Student: The target is a TIGR04540 family protein from Clostridium, with this sequence: MQKNDIRLYYKNQLELGYALRDYIDAYFQNKVQDAELEEKIFSVIEANKSKFYKGDEIAQKPKQILGKARLDILNSIISKNSKGGEK

The starting binder is a nanobody: QLQLQESGPGLVKPSETLSLTCTVSGGSISNSFRAWGWIRQPPGKGLEWIGHIFYSGSADYNPSLENRVTISVDTSKNQFSLKLSSVTAADTAVYYCARAGGFSSDGTLFDYRGQGTLVTVSS

Computed backbone of the complex, before any changes:
């Protein structure tokens, strides 16, 4: 598995959290560019909504794994793309 | 090449608002999910983190300054700004705008930084 690659589906919150963390860290290292980060992160969140969210908020386990800085990045991506949520 | 350039008055009177702008070239604020921030270095002292802001508008500030500081972004001009209110002589420093290259337990790591601009607070 490549360091800067991310799957679409994860079996639990722990694996999802670690995968998102590692992908965002690859972005910090300039191994992933802005457009790819946006596309992949949003797709993974959408594909794993029931693990990523609890109600309207990010679930506690992913939140703890990611930390504030990575969550701010994720929220920026979600905010930019949330208009597609109407369908 | 990403470049950051500070602009604004070099002299500010006590009790007034220090206002600086950072112009970003060679890259786009709206196409980046990194944070954009301000740091300063008072004469003879180390660097002090002021705060940073994300494209979303989410901002974090140094707790010692948070009641006097506002960072904002203008994506149409590819700029972000600093306003620091109620300044005193203690706010005299070289101010740098910067882009975050990462975050650690020790704080924000900046990968691009402007040349800096001296702001003197004096009557």
């Amino acid at each position: 598995m490549q360091k800067n690659d991310i799957r679409l589906y994860y079996k639990n919150q722990l694996e999802l959290g670690y995968a998102l963390r590692d992908y965002i860290d690859a972005y910090f290292q300039n191994k992933v560019q802005d457009a790819e980060l946006e596309e992949k992160i949003f797709s993974v969140i959408e594909a794993n909504k029931s693990k990523f969210y609890k109600g309207d908020e990010i679930a506690q386990k992913p939140k703890q794994i990611l930390g504030k800085a990575r969550l701010d990045i994720l929220n920026s991506i979600i905010s930019k793309n949330s208009k597609g949520g109407e369908k | 090449q990403l470049q950051l350039q500070e602009s604004g008055p070099g002299l500010v009177k006590p009790s007034e608002t220090l206002s600086l702008t950072c112009t970003v070239s060679g890259g786009s604020i709206s196409n980046s999910f990194r944070a954009w921030g301000w740091i300063r270095q008072p004469p003879g002292k180390g660097l002090e983190w002021i705060g940073h802001i994300f494209y979303s508008g989410s901002a974090d500030y140094n707790p010692s300054l948070e009641n006097r500081v506002t960072i904002s972004v203008d994506t149409s001009k590819n700029q972000f700004s600093l306003k620091l209110s109620s300044v005193t002589a203690a706010d005299t420093a070289v101010y740098y705008c910067a882009r975050a290259g990462g975050f650690s337990s020790d704080g924000t790591l900046f990968d691009y930084r402007g040349q800096g601009t001296l702001v003197t607070v004096s009557s």

Where does it sit on the target?

Tutor: On a mostly helical site, formed by target residues from Y27 to E38 and from K68 to K80. Numbering runs sequentially along each chain, not by an antibody scheme. Every structure and outcome here is a computed prediction, and none is a measurement. Each design makes swaps in the best binder so far, which we call the template.

Student: Binder R99, in CDR3, only grazes target N30. Does the R99Q variant show enhanced predicted affinity over the template?

Tutor: No, greatly diminished, and the binder cannot be placed reliably. Such a faint contact doesn't explain that, though arginine may help shape the loop.

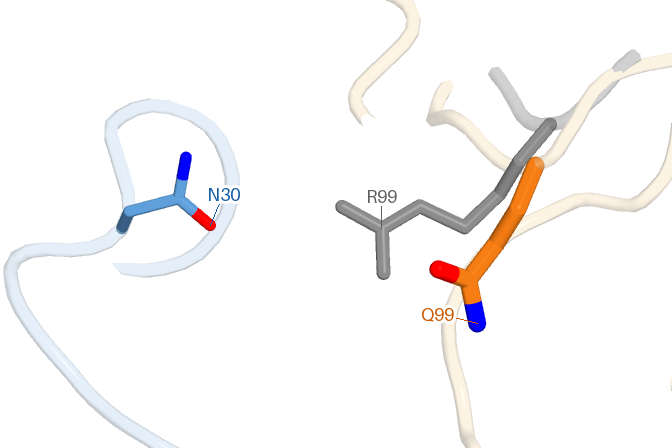
R99Q beside target N30, with the old side chain gray, the new one orange and target residues blue. Each close-up shows one of several predicted models, with close polar atoms joined by dashes; a bond that most other predictions lack is treated as absent in the text.

Student: R34L comes with D60S. Binder R34, in CDR1, lies against target Y27 and hydrogen-bonds to it and to target N30. Binder D60, in CDR2, forms a salt bridge with target K68 but sits near the like-charged target D72. Would dropping this pair mean missing a better binder?

Tutor: No, drop it; predicted binding declines steeply, and no convincing complex emerges. Losing the hydrogen bonds, the salt bridge or both could be responsible.

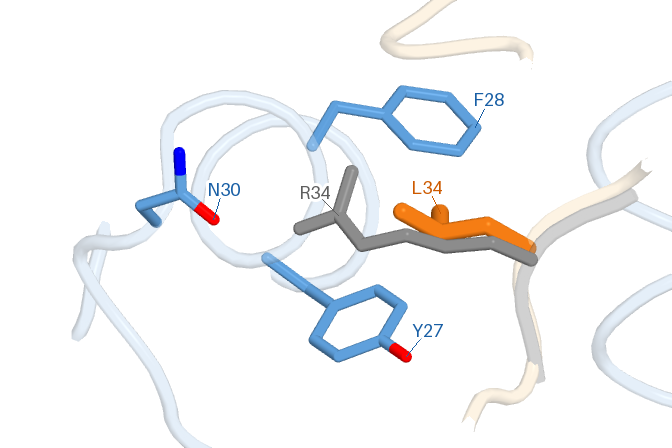
R34L with target Y27, F28 and N30.

Student: Binder Y55, in CDR2, rests against target K80. Rate Y55L as positive, negative or null for affinity.

Tutor: Positive, by the prediction, so L55 enters the template. Leucine just brushes target S76, and binder S56 loses a hydrogen bond to that serine. These contacts don't explain the gain; perhaps a smaller hydrophobic side chain fits more easily beside the helix.

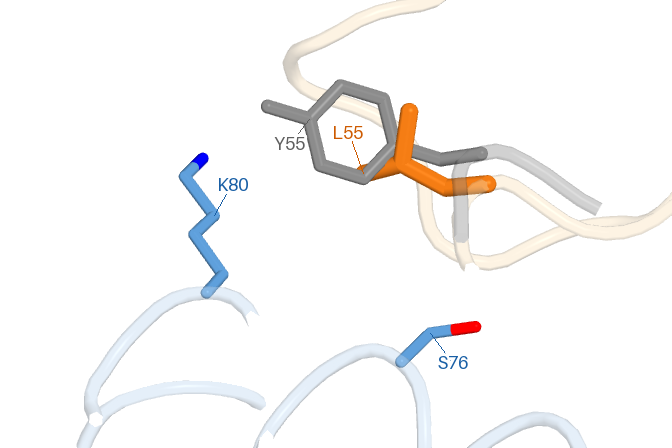
Y55L with target S76 and K80.

Student: Binder S58, in CDR2, hydrogen-bonds to target D72, while binder S104, in CDR3, has no lasting contact. Does S58H with S104Y enhance affinity?

Tutor: Yes, predicted affinity is enhanced, and both swaps carry forward. H58 hydrogen-bonds to target K68, and Y104 lightly meets target F28. Histidine's longer reach or tyrosine's aromatic surface could help, but their contributions can't be separated.

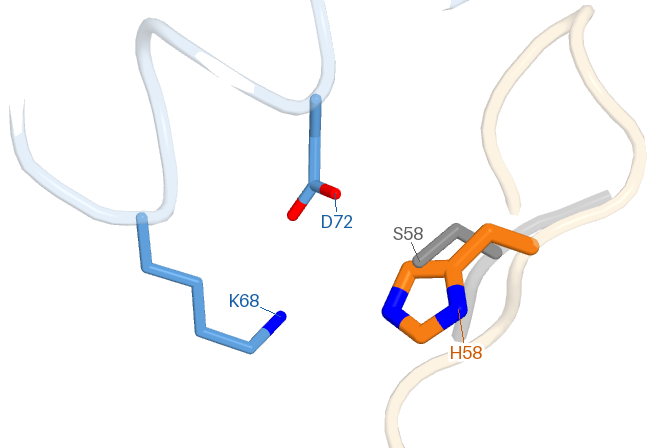
S58H with target K68 and D72.

Student: R34V with H58N alters the arginine bonded to target Y27 and N30 and the histidine bonded to target K68. If I drop this design, do I miss a better binder?

Tutor: No, expected binding falls sharply, leaving no dependable bound arrangement. Valine cannot make arginine's side-chain hydrogen bonds, a plausible cause, though the shorter N58 may contribute.

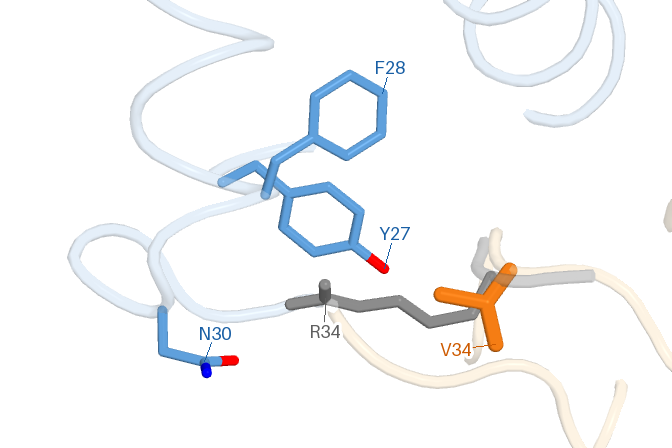
R34V with target Y27, F28 and N30.

Student: Binder F54, in CDR2, lies across target D72 and I73. How would you rate F54S?

Tutor: Strongly negative in the prediction. Serine only skims target S76. Binder S30 loses its backbone hydrogen bond to target K80, and binder F103 comes off target F28. The ring probably provides nonpolar cover for the helix that a small hydroxyl side chain cannot.

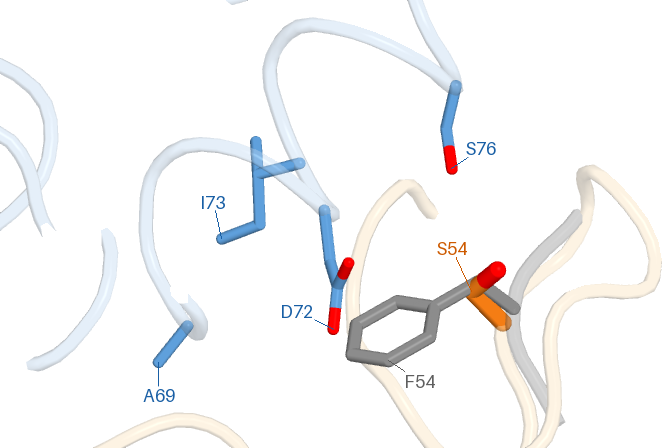
F54S with target A69, D72, I73 and S76.

Student: Binder A35, in CDR1, makes no consistent target contact. Does A35P improve on the template?

Tutor: No, computed affinity is much diminished. Proline makes no consistent contact either, but binder F33 shifts its packing from target L37 to target D34. Proline restricts the backbone and lacks an amide hydrogen, so it may distort the neighbouring loop.

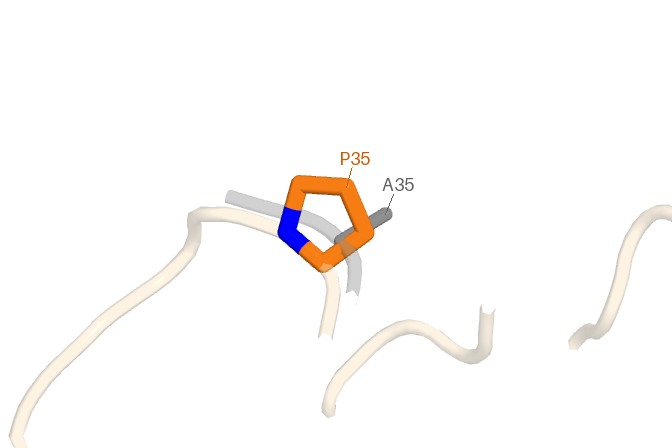
A35P, with no target residue near enough to be drawn.

Student: F54L puts leucine in place of the ring on target D72 and I73. I'm tempted to drop it. Would I miss a better binder?

Tutor: No, predicted binding declines a long way. Leucine keeps target D72 but loses target I73. Binder S30 and S56 lose their backbone bonds to target K80 and S76, and new contacts elsewhere with target F28, N30 and A69 don't compensate. Hydrophobicity alone seems insufficient without the ring's reach and shape.

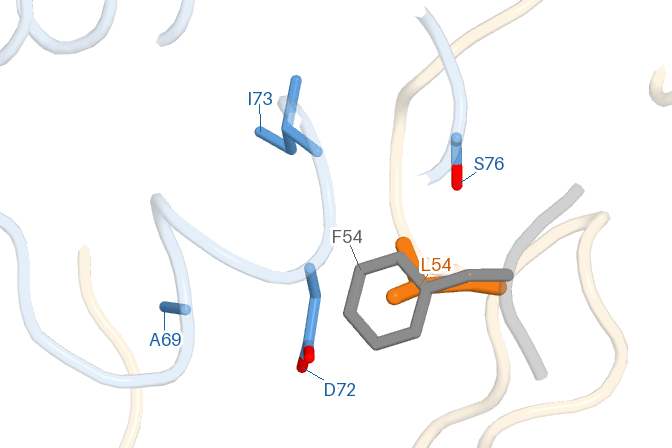
F54L with target A69, D72, I73 and S76.

Student: Binder G102, in CDR3, is in marginal contact with target F28. Is G102W positive, negative or null?

Tutor: Negative, the prediction suggests. Tryptophan does settle against target F28 and Q29, so the contacts alone don't explain it. Glycine permits backbone shapes that other residues resist, and the loop may need that freedom.

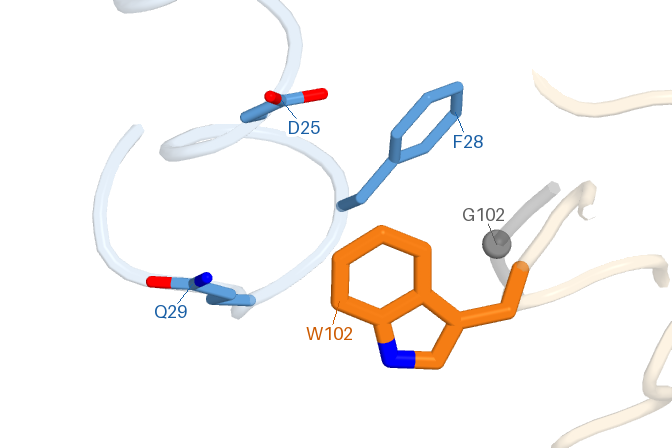
G102W with target D25, F28 and Q29.

Student: Binder L55 now grazes target S76 and K80. Does the L55S variant show enhanced affinity?

Tutor: No, modelled affinity is far lower. Serine holds no regular contact, and hydrogen bonds disappear from binder S30 to target K80, binder F33 to target D34, and binder R34 to target Y27. Leucine's bulk may help position CDR1 despite touching the target so lightly.

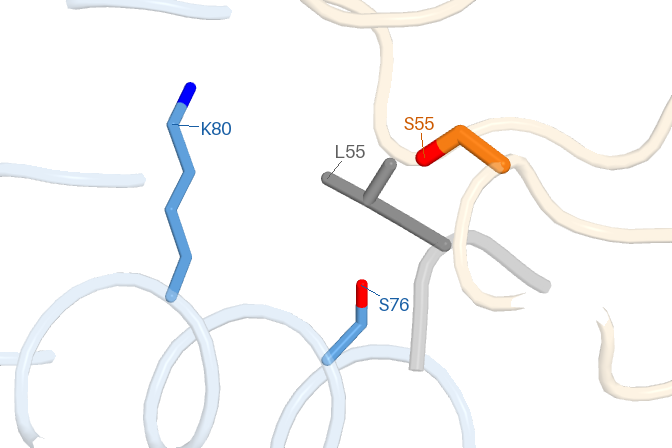
L55S with target S76 and K80.

Student: Binder F33, in CDR1, nestles among target L37, E38, S76, I77 and K80, with its backbone hydrogen-bonded to target Y27 and D34. Would leaving out F33V cost me a better binder?

Tutor: No, leave it out; predicted binding drops heavily, and the binder's position becomes uncertain. Valine is probably too short to span a pocket lined by both stretches of the site.

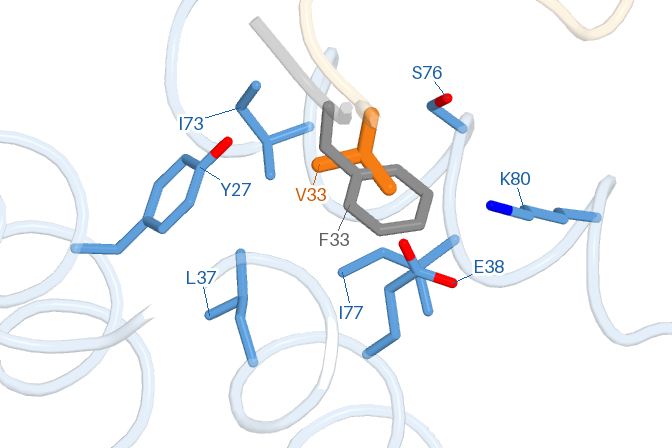
F33V with target Y27, L37, E38, I73, S76, I77 and K80.

Student: Rate R34Y, which replaces the arginine that lies on target Y27 and bonds to target Y27 and N30.

Tutor: Very negative, as computed, with no trustworthy placement. Tyrosine is large and can hydrogen-bond, but its rigid ring likely cannot imitate arginine's flexible chain and branched, charged tip. That reading also fits the designs containing leucine or valine here.

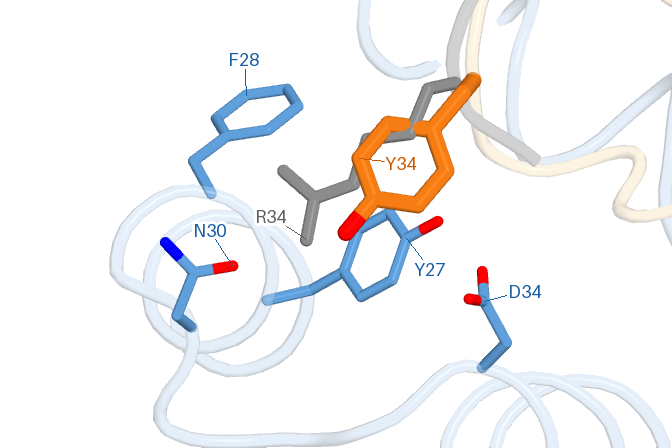
R34Y laid onto the template's pose, with target Y27, F28, N30 and D34.

Student: Binder G101, in CDR3, just brushes target F28. Is affinity enhanced with G101I?

Tutor: No, it is predicted to diminish. Isoleucine still only brushes target F28, while binder F33 picks up contact with target D34. The branched, nonpolar side chain seems to add bulk without finding a useful partner.

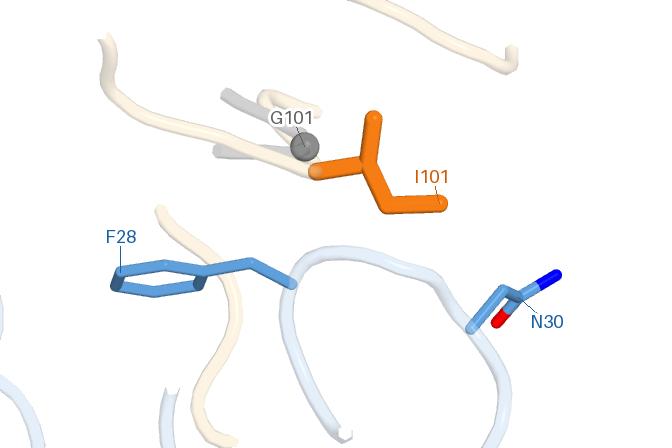
G101I with target F28 and N30.

Student: L55Y restores tyrosine where leucine skims target S76 and K80. Would skipping it mean missing a better binder?

Tutor: No, expected binding is far weaker. Tyrosine leans on target K80 and hydrogen-bonds to the backbone of target S76, but binder S30, R34 and S56 lose hydrogen bonds to target K80, Y27 and S76, respectively. The ring may win its contacts by displacing its neighbours. Alongside the serine result, this suggests a preference for medium, nonpolar bulk.

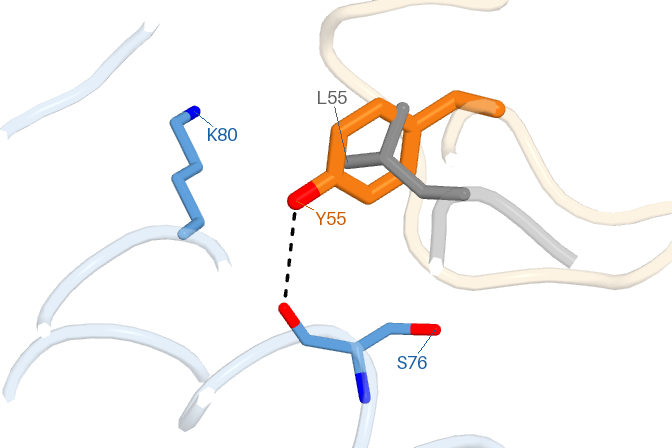
L55Y with target S76 and K80.

Student: F54N replaces the ring against target D72 and I73 with an amide. Positive, negative or null?

Tutor: Predicted to be negative, by a wide margin. Asparagine scarcely reaches target D72 and S76, and binder S30 and S56 lose their backbone bonds. Like serine and leucine, it gives up target I73, which strengthens the case that this packing matters.

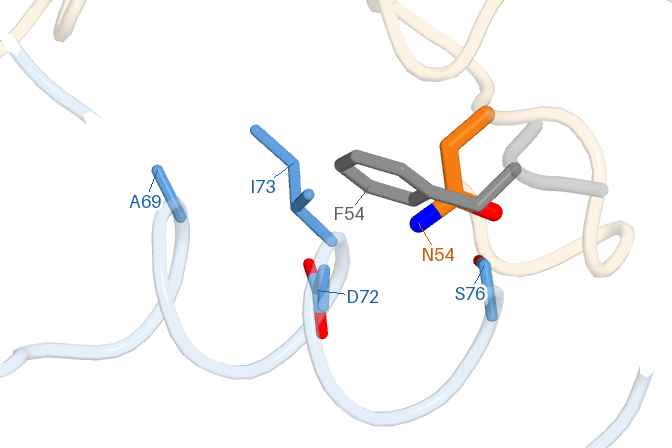
F54N with target A69, D72, I73 and S76.

Student: Binder F33 occupies the pocket around target L37 and I77. Does F33L show higher affinity than the template?

Tutor: No, much lower in the prediction, and no clear binding mode appears. Leucine is hydrophobic and longer than valine, yet it probably cannot fill the space as a broad, flat ring does.

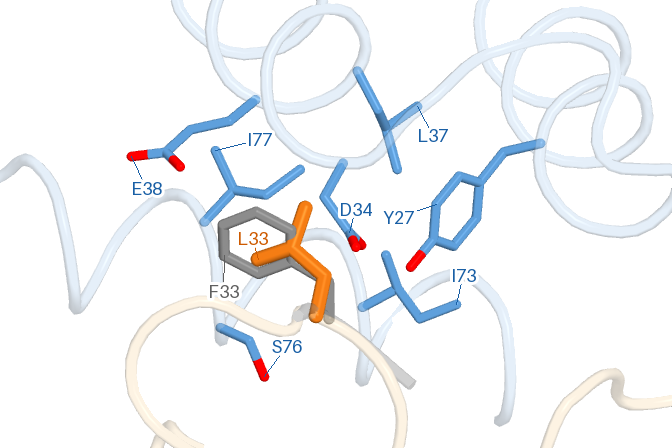
F33L with target Y27, D34, L37, E38, I73, S76 and I77.

Student: F33N changes that same ring, which also touches the polar target residues E38, S76 and K80. Do I lose a better binder by dropping it?

Tutor: No, computed binding declines severely, again without a reliable complex. A small amide likely underfills the pocket and is costly to bury beside target L37 and I77.

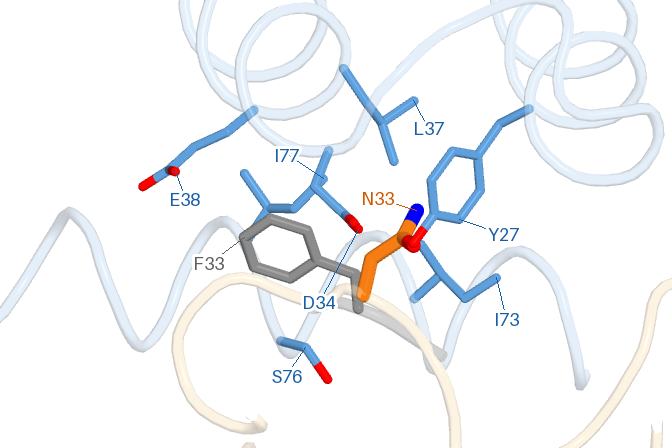
F33N laid onto the template's pose, with target Y27, D34, L37, E38, I73, S76 and I77.

Student: Binder S56, in CDR2, sits against target S76 and bonds to it through its own backbone, while binder G102 grazes target F28. Rate S56M with G102P.

Tutor: Strongly negative for predicted affinity. M56 still contacts target S76 but loses the hydrogen bond, and P102 rests on target F28. Binder S30 and R34 lose backbone bonds, and binder F33 slips from target L37 toward target D34. Methionine's bulk or proline's stiffness could shift the binder; the pair doesn't tell us which.

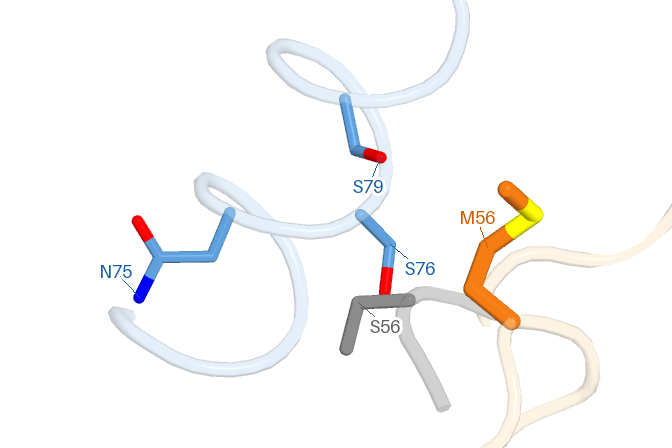
S56M with target N75, S76 and S79.

Student: G101R replaces the glycine that lightly touches target F28. Does this variant show enhanced affinity?

Tutor: Yes, enhanced in the prediction, and it becomes the template. R101 hydrogen-bonds to the backbone of target F28 and lies against target N30. Binder H58 now touches and hydrogen-bonds to target D72. Unlike isoleucine, arginine has a long chain ending in hydrogen-bond donors, which probably suits this polar edge where helix gives way to loop.

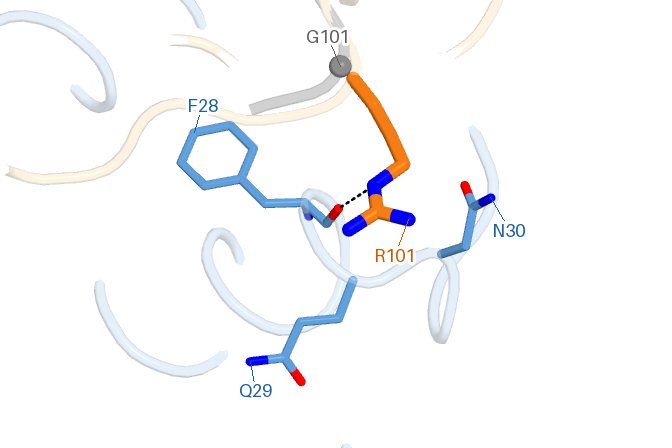
G101R with target F28, Q29 and N30.

Student: Which design is best overall?

Tutor: The one carrying Y55L, S58H, G101R and S104Y: QLQLQESGPGLVKPSETLSLTCTVSGGSISNSFRAWGWIRQPPGKGLEWIGHIFLSGHADYNPSLENRVTISVDTSKNQFSLKLSSVTAADTAVYYCARARGFYSDGTLFDYRGQGTLVTVSS

It is predicted to bind far better than the starting nanobody, and its interface is modelled with confidence.

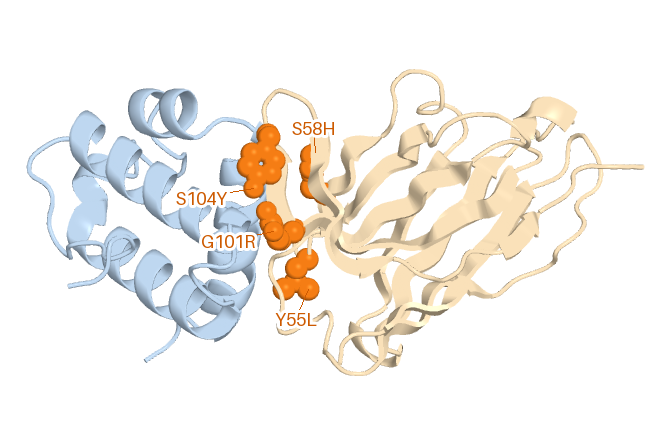
The whole final complex, with the target pale blue, the binder pale orange and the side chains that differ from the start as orange spheres.

Student: So what does this target want from a binder?

Tutor: The predictions favor a core of binder F33, R34 and F54. That means a phenyl ring in the pocket by target L37 and I77, an arginine hydrogen-bonding to target Y27 and N30, and another phenyl ring across target D72 and I73.

Around that core, they favor a medium hydrophobic side chain at binder position 55 and a long hydrogen-bond donor at 101, with arginine kept at 99. Binder H58 and Y104 are supported only as a pair. Binder D60 retains its salt bridge to target K68, and binder F103 covers target F28 and A69, though neither is tested alone.

They disfavor smaller side chains at binder positions 33 and 54, even hydrophobic ones, and replacing arginine at 34. They also argue against serine or tyrosine at 55, proline at 35, isoleucine at 101 and tryptophan at 102. Added contacts seem worthwhile only when they leave the core packing and its surrounding backbone hydrogen bonds in place.